# Mutating an antibody Fv against a cold-shock protein

Cold-shock protein target: MATGTVKWFNTTKGYGFIQPDGGGKDVFVHASAVERAGMGPLQEGQRIQFEEARDQRTGKTAASDLQAV

Starting VH and VL, each numbered sequentially: VH: QVQLQESGPGLVKPSQTLSLTCSFSGFSLSASDSSVGWIRQPSGKGLEWLAHIYRKNKKVYNPSLKSRLTISKDTSKNQVSLKITSVTAADTAVYFCAHTGGDIPVMAYWGQGTLVTVSS VL: DIQMTQSTSSLSASVGDRVTITCRASQSVKEGLNWYQQKPGKAVKLLIYYISNLLSGVPSRFSGSGSGTDYTLTISSLQQEDFATYFCQQDLNDVDTFGQGTKLEIK

The two are predicted to dock like this:
Amino acid sequence: MATGTVKWFNTTKGYGFIQPDGGGKDVFVHASAVERAGMGPLQEGQRIQFEEARDQRTGKTAASDLQAV
Amino acid sequence: QVQLQESGPGLVKPSQTLSLTCSFSGFSLSASDSSVGWIRQPSGKGLEWLAHIYRKNKKVYNPSLKSRLTISKDTSKNQVSLKITSVTAADTAVYFCAHTGGDIPVMAYWGQGTLVTVSS
Amino acid sequence: DIQMTQSTSSLSASVGDRVTITCRASQSVKEGLNWYQQKPGKAVKLLIYYISNLLSGVPSRFSGSGSGTDYTLTISSLQQEDFATYFCQQDLNDVDTFGQGTKLEIK
């Protein structure tokens, strides 16, 4: 479980980015993951806990299991 | 494996409506995260984005062409369609559909394109 | 409207060269900057998404950088298969916009 800060979130396109506290590449987050966590749209600067899930077909990771801090 | 295939008329006369279909395999349009866009490329020119249909049926159009464009999704057929009304020779192009993949919110999957020629 | 400008329409280089292709936005696109490759008769391929993330299968000689309004795609050691047209694209807002493309040719 990692923690980070929401960099931005676009509600029309249904995604945004989280900047991890430990550095490294920003992690994208789908609106569907936000909805599964029972949260409203993410806000820039919002603190959030998340797991990284890798899609083996594309090799890309996304935030999952979102929790408020 | 996600695959996209454009289908179109090949030849359309000026002033008519151009209809295009993008058919998908390897995923379902009813799966909530994906979005589909249409992009065209006139011969020897760059890429011009036309329209996107996002999750929850949100539609966005290129503002310079908005009055002539209609995008729609048919989840039962696993298809996305684009109509362009009142075509002219300026609408002659290769037309691509592209898909964001659900896991990548960028157009990671593109069709091979279909050529449409507007000619009398 | 956010306009994307690739000021160089074509660029000549030799195999082994370091090549830089630039893209300028009319306003900040934040992380919403992507790079695509197109070879004649081939499908358009996504190379780099959100400024600097390589799509799986894209060779590590490709890299992206930039911020604000100025972005670059770099090929550290040009290979024969890299001769193509490269497009930047913004997707920050609801309206997607492509640059006009930079054709990379054999010198």
């Amino acid at each position: 479980m990692a923690t980070g800060t929401v960099k931005w979130f676009n509600t029309t396109k249904g995604y945004g980015f989280i900047q991890p506290d430990g550095g490294g590449k920003d992690v994208f987050v789908h609106a569907s993951a936000v909805e599964r966590a029972g949260m409203g749209p993410l806000q820039e600067g919002q603190r959030i806990q998340f797991e990284e899930a890798r899609d083996q077909r594309t090799g890309k990771t996304a935030a999952s299991d979102l929790q408020a801090v | 494996q996600v695959q996209l295939q454009e289908s179109g008329p090949g030849l359309v006369k000026p002033s008519q409506t151009l209809s295009l279909t993008c058919s998908f395999s390897g995923f379902s349009l009813s799966a909530s995260d994906s979005s589909v866009g249409w992009i065209r490329q006139p011969s020897g020119k760059g890429l011009e984005w036309l329209a996107h249909i996002y999750r929850k049926n949100k539609k966005v159009y290129n503002p310079s062409l908005k009055s002539r464009l209609t995008i729609s999704k048919d989840t039962s057929k696993n298809q996305v369609s684009l109509k362009i009304t009142s075509v002219t020779a300026a609408d002659t192009a290769v037309y691509f559909c592209a898909h964001t993949g659900g896991d990548i919110p960028v157009m990671a999957y593109w069709g091979q394109g279909t050529l449409v020629t507007v000619s009398s | 409207d956010i306009q994307m400008t690739q000021s160089t329409s074509s660029l000549s280089a030799s195999v082994g060269d370091r090549v830089t292709i630039t893209c300028r936005a009319s306003q900040s696109v934040k992380e919403g900057l992507n790079w695509y490759q197109q070879k004649p008769g081939k499908a358009v391929k996504l190379l780099i998404y959100y400024i600097s993330n390589l799509l799986s299968g894209v060779p590590s000689r490709f890299s992206g950088s930039g911020s604000g309004t100025d972005y670059t795609l770099t090929i550290s050691s040009l290979q024969q298969e890299d001769f193509a047209t490269y497009f930047c694209q913004q997707d920050l807002n609801d309206v997607d916009t492509f640059g006009q493309g930079t054709k990379l040719e054999i010198k």

All structures and binding effects described here were computed, and none was measured.

## VL aspartate 91 to glutamate

VL Asp91, in CDR-L3, made backbone and side-chain hydrogen bonds with target Tyr15. The predicted consequence of lengthening it to glutamate was preserved binding, and the starting design was retained. Glu91 lost the backbone bond but still hydrogen-bonded to that tyrosine, so the extra reach apparently offered little.

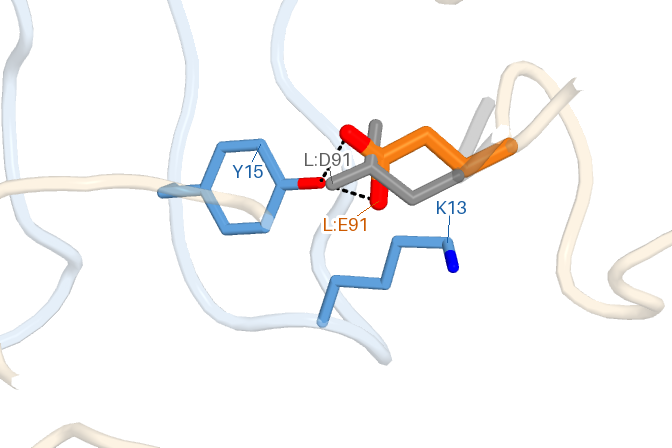
VL aspartate 91 to glutamate beside target Lys13 and Tyr15, with the old side chain gray, the new one orange and target residues blue. Only one of the repeated predictions is pictured each time, with dashes for its possible hydrogen bonds; the discussion ignores those that don't recur across predictions.

## VH aspartate 33 to tyrosine and VL leucine 92 to tyrosine

VH Asp33, in CDR-H1, lay against target His30 and hydrogen-bonded to Ser32, while VL Leu92, in CDR-L3, made a backbone hydrogen bond with target Asn10. In the calculations, replacing both with tyrosine appeared to boost binding, and this variant became the best design so far.

VH Tyr33 covered target Lys13, Gly14, His30 and Ala31 and hydrogen-bonded to Glu35. VL Tyr92 kept the backbone bond and added packing against target Trp8. The rings probably buried enough surface to outweigh losses elsewhere, including the salt bridge from VH Lys56 to target Glu35, although this variant could not apportion the credit.

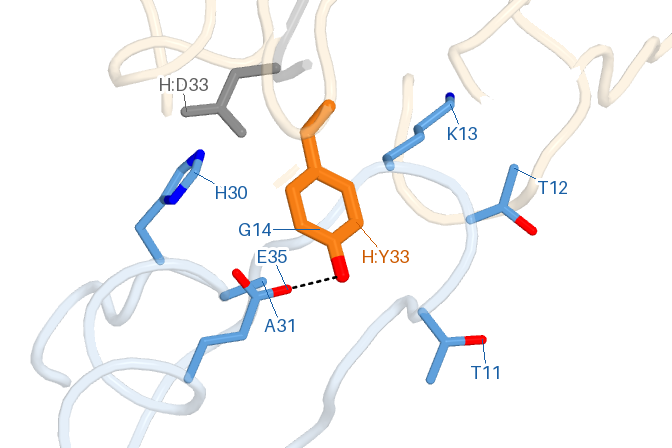
VH aspartate 33 to tyrosine near target Lys13, His30 and Glu35, with the old binder laid onto the new pose.

## VL glutamate 31 to glutamine

VL Glu31, in CDR-L1, formed a salt bridge with target Lys7, hydrogen-bonded to Trp8 and touched Phe17, but sat near the like-charged Asp26. Glutamine had essentially no predicted effect on binding and was not kept. It gave up the salt bridge and hydrogen-bonded to target Trp8 and Asp26, suggesting that lost attraction and relieved repulsion roughly cancelled.

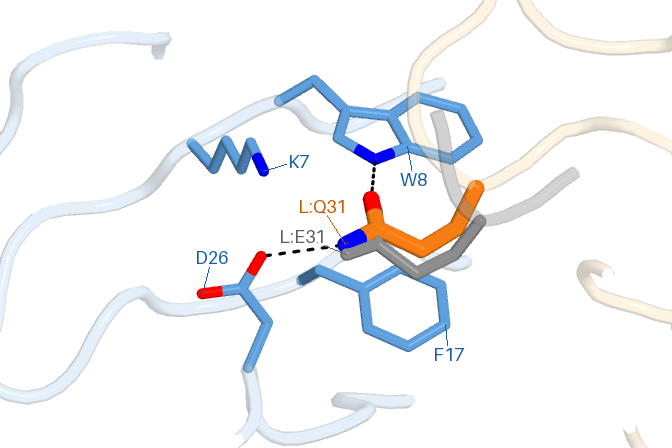
VL glutamate 31 to glutamine among target Lys7, Trp8, Phe17 and Asp26.

## VH proline 105 to phenylalanine and VL lysine 30 to alanine

VH Pro105, in CDR-H3, nestled against target Tyr15, Phe28 and His30, and VL Lys30, in CDR-L1, rested on target Trp8. The modelled consequence of the two mutations was weakened binding, and both were discarded. VL Ala30 still touched the tryptophan, whereas VH Phe105 retained only the histidine contact. Its ring may have been too bulky, but losing the lysine could also have mattered.

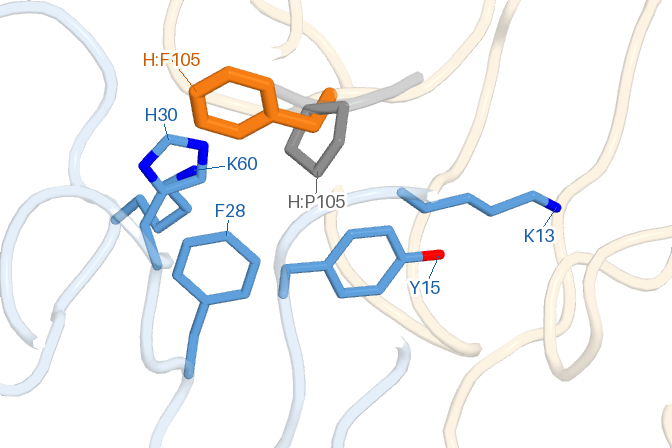
VH proline 105 to phenylalanine beside target Tyr15, Phe28 and His30.

## VL glycine 32 to tryptophan and VL aspartate 91 to tyrosine

VL Gly32, in CDR-L1, grazed target Trp8 and Tyr15, while VL Asp91 hydrogen-bonded with target Lys13 and Tyr15. According to the prediction, these mutations severely compromised binding, and neither was kept. The complex could not be modelled reliably, so the new contacts were unknown. Crowding by one or both large rings was a plausible cause.

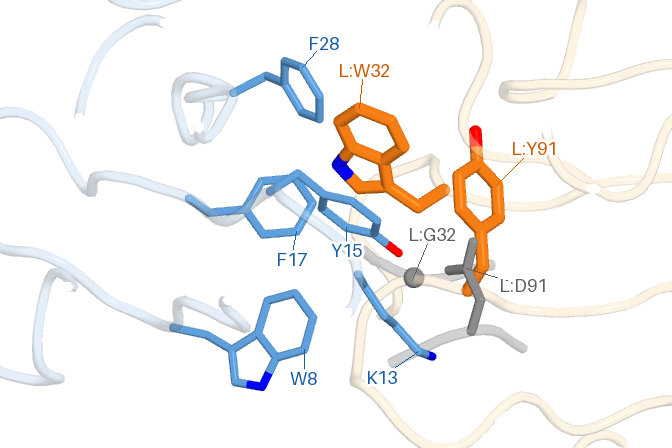
VL glycine 32 to tryptophan and aspartate 91 to tyrosine, with target Trp8, Lys13 and Tyr15.

## VL tyrosine 92 to serine

VL Tyr92 lay against target Trp8 and made a backbone bond with Asn10. Serine was computed to be unfavorable, so tyrosine stayed. Ser92 lost both interactions and only brushed the asparagine, which supported a role for the large ring in seating CDR-L3.

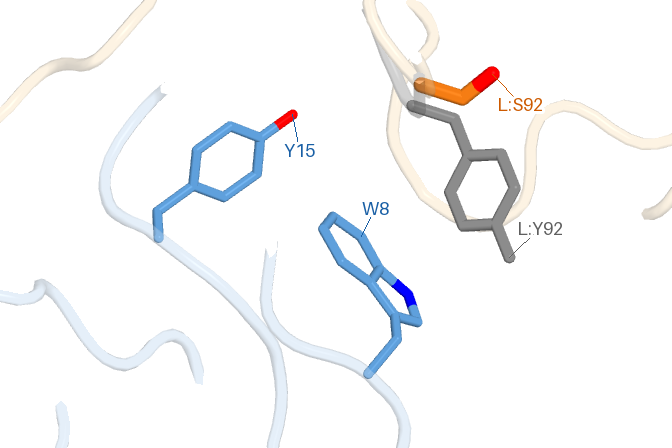
VL tyrosine 92 to serine near target Trp8 and Tyr15.

## VH aspartate 103 to asparagine

VH Asp103, in CDR-H3, formed a salt bridge with target Arg57 but lay close to Asp55. The expected result of removing its charge was preserved binding, and aspartate was retained. Asn103 only skimmed target Arg57 and Thr58, so an attraction and a repulsion had probably disappeared together.

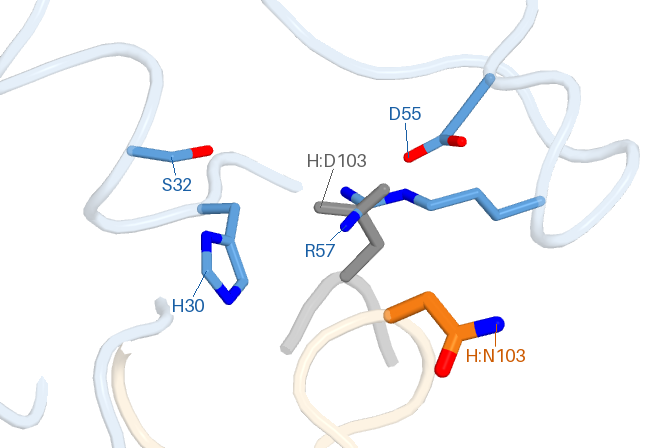
VH aspartate 103 to asparagine near target Asp55 and Arg57.

## VH tyrosine 33 to phenylalanine

VH Tyr33 contacted target Lys13, Gly14, His30 and Ala31 and hydrogen-bonded to Glu35. In the model, removing its hydroxyl appeared neutral, and the mutation was not adopted. Phe33 still lay against target Gly14 and Ala31, suggesting that the hydrogen bond was dispensable while the ring remained.

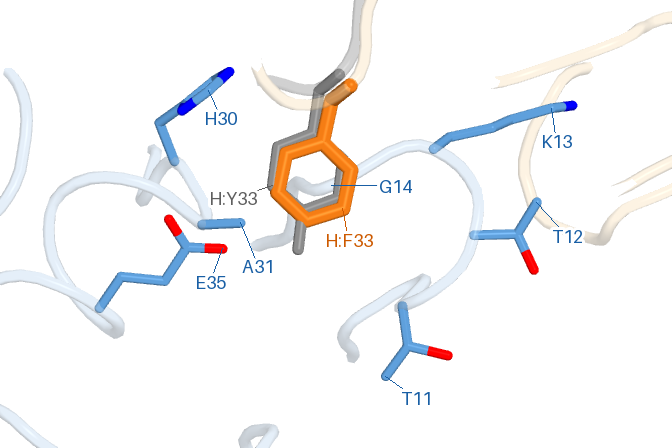
VH tyrosine 33 to phenylalanine beside target Gly14, Ala31 and Glu35.

## VH proline 105 to arginine and VL serine 52 to glycine

VH Pro105 touched target Tyr15, Phe28 and His30, whereas VL Ser52, in CDR-L2, had no lasting target contact. The pair of mutations was predicted to be unfavorable and was dropped. VH Arg105 kept target Tyr15 and hydrogen-bonded to His30 but lost Phe28, and VL Gly52 remained unengaged. A long, charged side chain may have suited this aromatic patch poorly, though glycine could also have loosened CDR-L2.

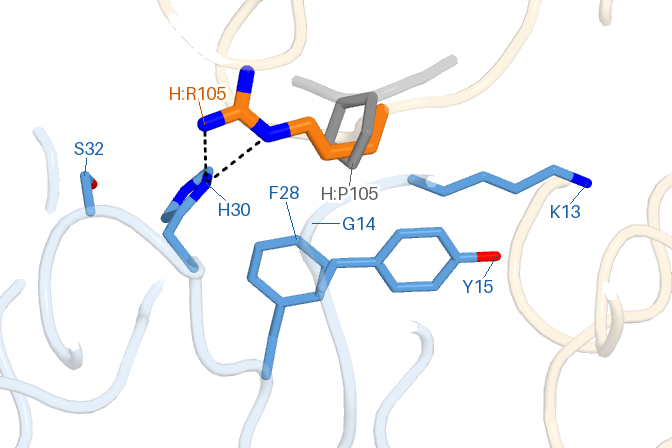
VH proline 105 to arginine beside target Tyr15, Phe28 and His30.

## VH tyrosine 54 to phenylalanine

VH Tyr54, in CDR-H2, rested against target Thr12 and Lys13. The computed consequence of phenylalanine was preserved binding, and tyrosine stayed. Phe54 made the same contacts, implying that the hydroxyl contributed little.

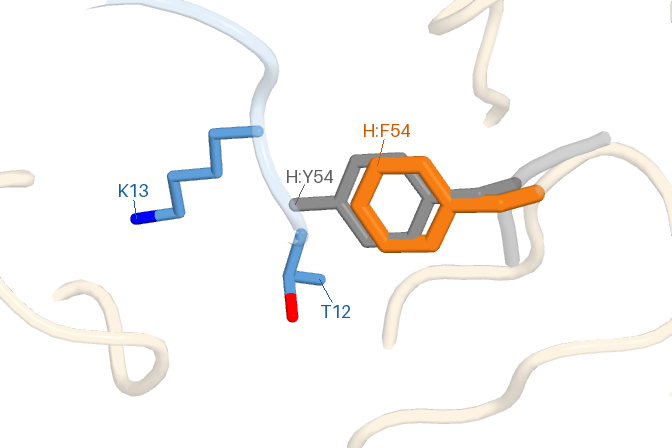
VH tyrosine 54 to phenylalanine beside target Thr12 and Lys13.

## VH proline 105 to leucine

VH Pro105, against target Tyr15, Phe28 and His30, was next mutated alone. In the calculations, leucine appeared to boost binding, and this variant became the best design so far. Leu105 packed against target Gly14, Tyr15 and His30, while VL Lys30 and Asn93 gained contacts with target Lys7 and Asn10, respectively. A medium-sized aliphatic side chain probably filled this space better than proline, without the bulk of phenylalanine or the charge of arginine.

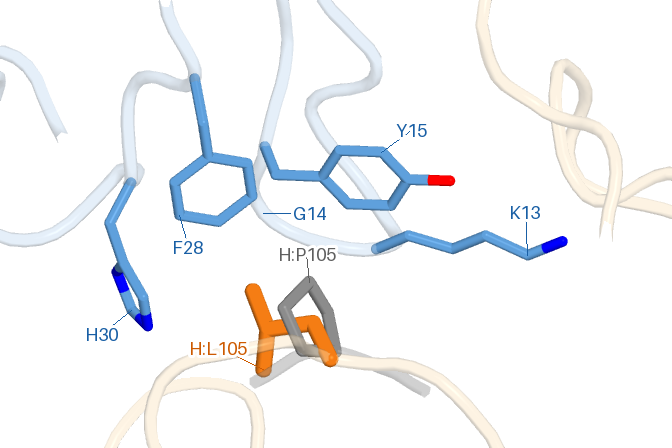
VH proline 105 to leucine beside target Gly14, Tyr15 and His30.

## VL glutamate 31 to glutamine, alongside VH Leu105

VL Glu31 still paired with target Lys7, contacted Trp8 and Phe17, and lay near Asp26. Glutamine again had no appreciable predicted effect and was not kept. Gln31 touched target Phe17 and hydrogen-bonded to Asp26, which seemingly offset the lost bonds to Lys7 and Trp8.

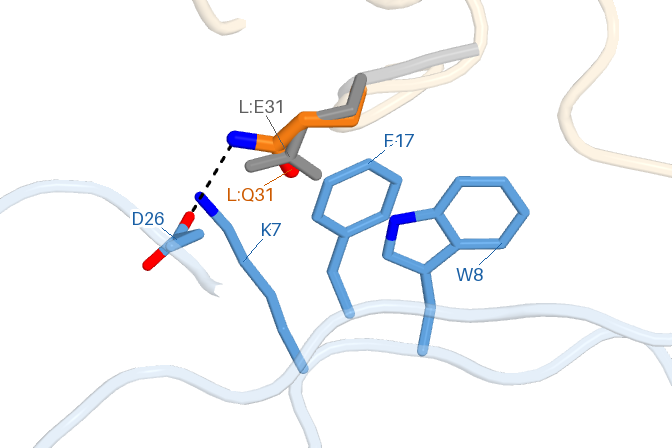
VL glutamate 31 to glutamine among target Lys7, Trp8, Phe17 and Asp26.

## VL asparagine 53 to aspartate

VL Asn53, in CDR-L2, made only glancing contact with target Lys25. Aspartate was predicted to be favorable, and this variant became the best design so far. Asp53 formed a salt bridge with that lysine. Because asparagine and aspartate are nearly identical in size, the added charge was the likely source of the gain.

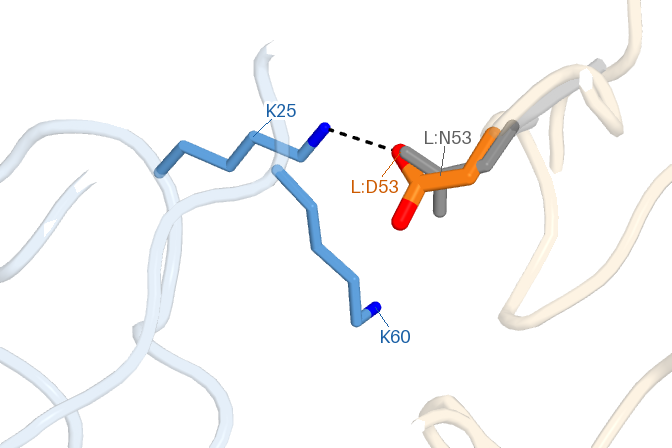
VL asparagine 53 to aspartate near target Lys25 and Lys60.

## VL glutamate 31 to glutamine and VL glycine 32 to alanine

VL Glu31 engaged target Lys7, Trp8 and Phe17 near Asp26, while VL Gly32 scarcely reached target Trp8 and Tyr15. The modelled result of mutating both was preserved binding, and neither mutation was carried forward. VL Gln31 hydrogen-bonded to target Trp8 and Asp26, and VL Ala32 pressed against the tryptophan. These contacts may have balanced the loss of salt bridges from VL Glu31 to target Lys7 and from VL Lys30 to target Glu44.

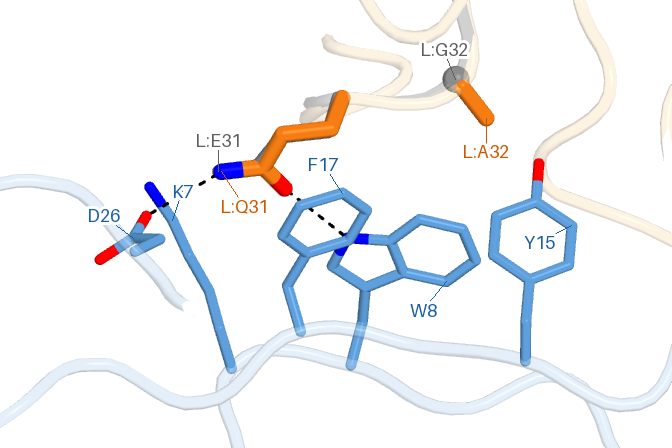
VL glutamate 31 to glutamine and glycine 32 to alanine near target Lys7, Trp8, Tyr15 and Asp26.

## VL aspartate 94 to asparagine

VL Asp94, in CDR-L3, hydrogen-bonded to target Asn10 and Thr12. By prediction, asparagine appeared neutral, and aspartate was retained. Asn94 kept the bond to target Asn10 and still touched Thr12, suggesting that these uncharged partners did not require an acid.

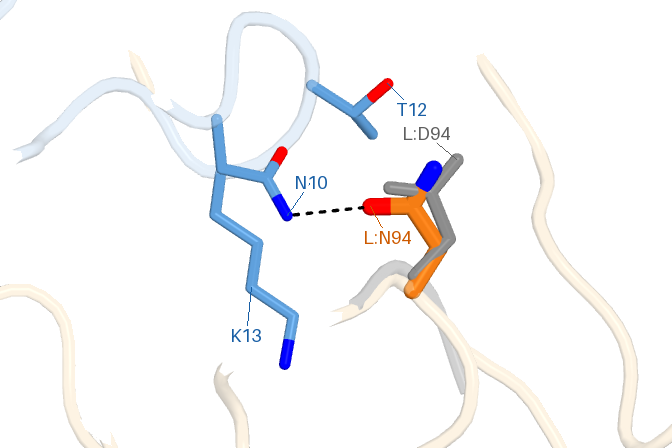
VL aspartate 94 to asparagine beside target Asn10, Thr12 and Lys13.

## VL asparagine 93 to phenylalanine

VL Asn93, in CDR-L3, made a backbone hydrogen bond with target Lys13. Phenylalanine had essentially no computed effect and was not adopted. The bond persisted, presumably because it did not depend on the side chain, although some CDR-L1 contacts were lost.

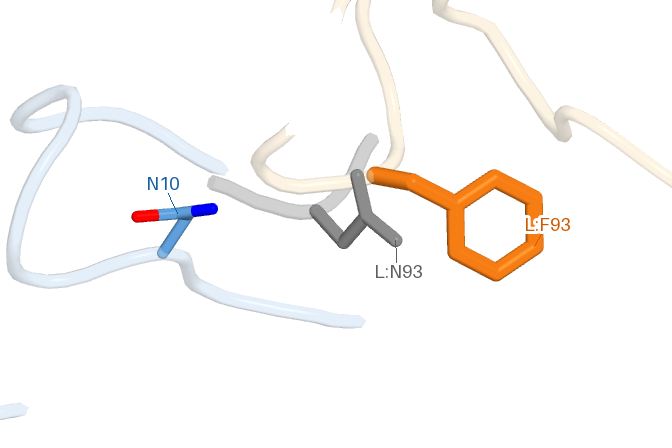
VL asparagine 93 to phenylalanine near target Asn10.

## VL aspartate 53 to glutamine

VL Asp53 held the salt bridge to target Lys25. The predicted consequence of glutamine was weakened binding, so aspartate stayed. Gln53 only grazed target Lys25 and Lys60. Both neutral amides had now fared worse than aspartate, reinforcing the inference that charge mattered here.

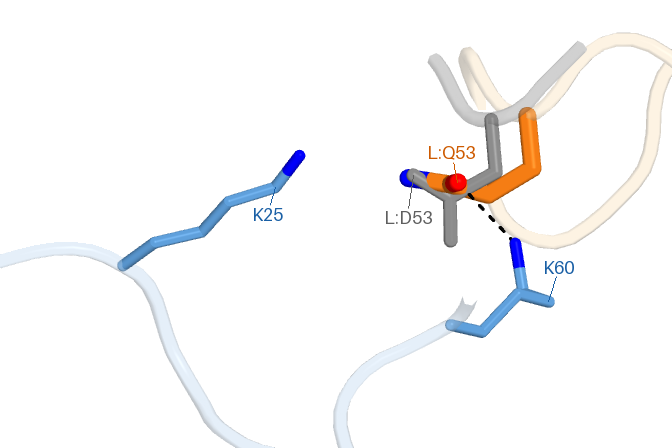
VL aspartate 53 to glutamine near target Lys25 and Lys60.

## The final design and what the target favored

The best design overall carried VH Tyr33, VH Leu105, VL Asp53 and VL Tyr92, and was predicted to bind far better than the starting design.

Final sequences: VH: QVQLQESGPGLVKPSQTLSLTCSFSGFSLSASYSSVGWIRQPSGKGLEWLAHIYRKNKKVYNPSLKSRLTISKDTSKNQVSLKITSVTAADTAVYFCAHTGGDILVMAYWGQGTLVTVSS VL: DIQMTQSTSSLSASVGDRVTITCRASQSVKEGLNWYQQKPGKAVKLLIYYISDLLSGVPSRFSGSGSGTDYTLTISSLQQEDFATYFCQQDYNDVDTFGQGTKLEIK

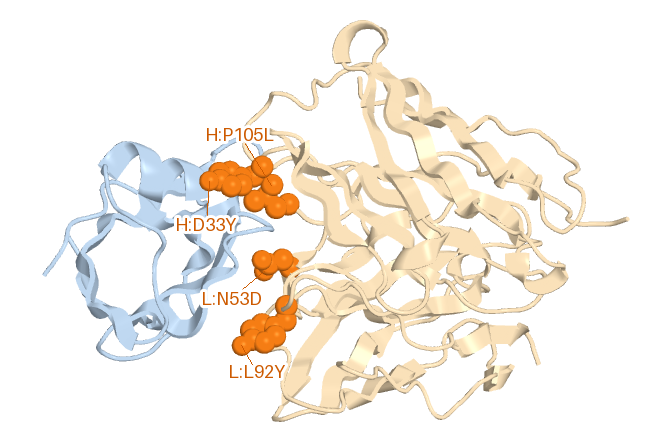
The whole final complex, with the target pale blue, the binder pale orange and side chains that differ from the start as orange spheres.

The predictions favored hydrophobic packing against the target's exposed aromatic residues: a ring at VL 92 against target Trp8, and a medium-sized aliphatic residue at VH 105 against target Gly14, Tyr15 and His30. At VH 33, tyrosine and phenylalanine served about equally over target Gly14 and Ala31, although the ring's own benefit was never isolated. Around this packing, VL residues 91 to 94 supplied hydrogen bonds to target Asn10, Thr12, Lys13 and Tyr15.

The predictions also favored an acid at VL 53, facing target Lys25. Charge appeared optional at VL 94, and at VL 31 and VH 103, where the target presented both signs. They argued against a small residue at VL 92 and a neutral amide at VL 53. Less certainly, because the mutations came in pairs, they disfavored phenylalanine or arginine at VH 105 and large rings at VL 32 and 91.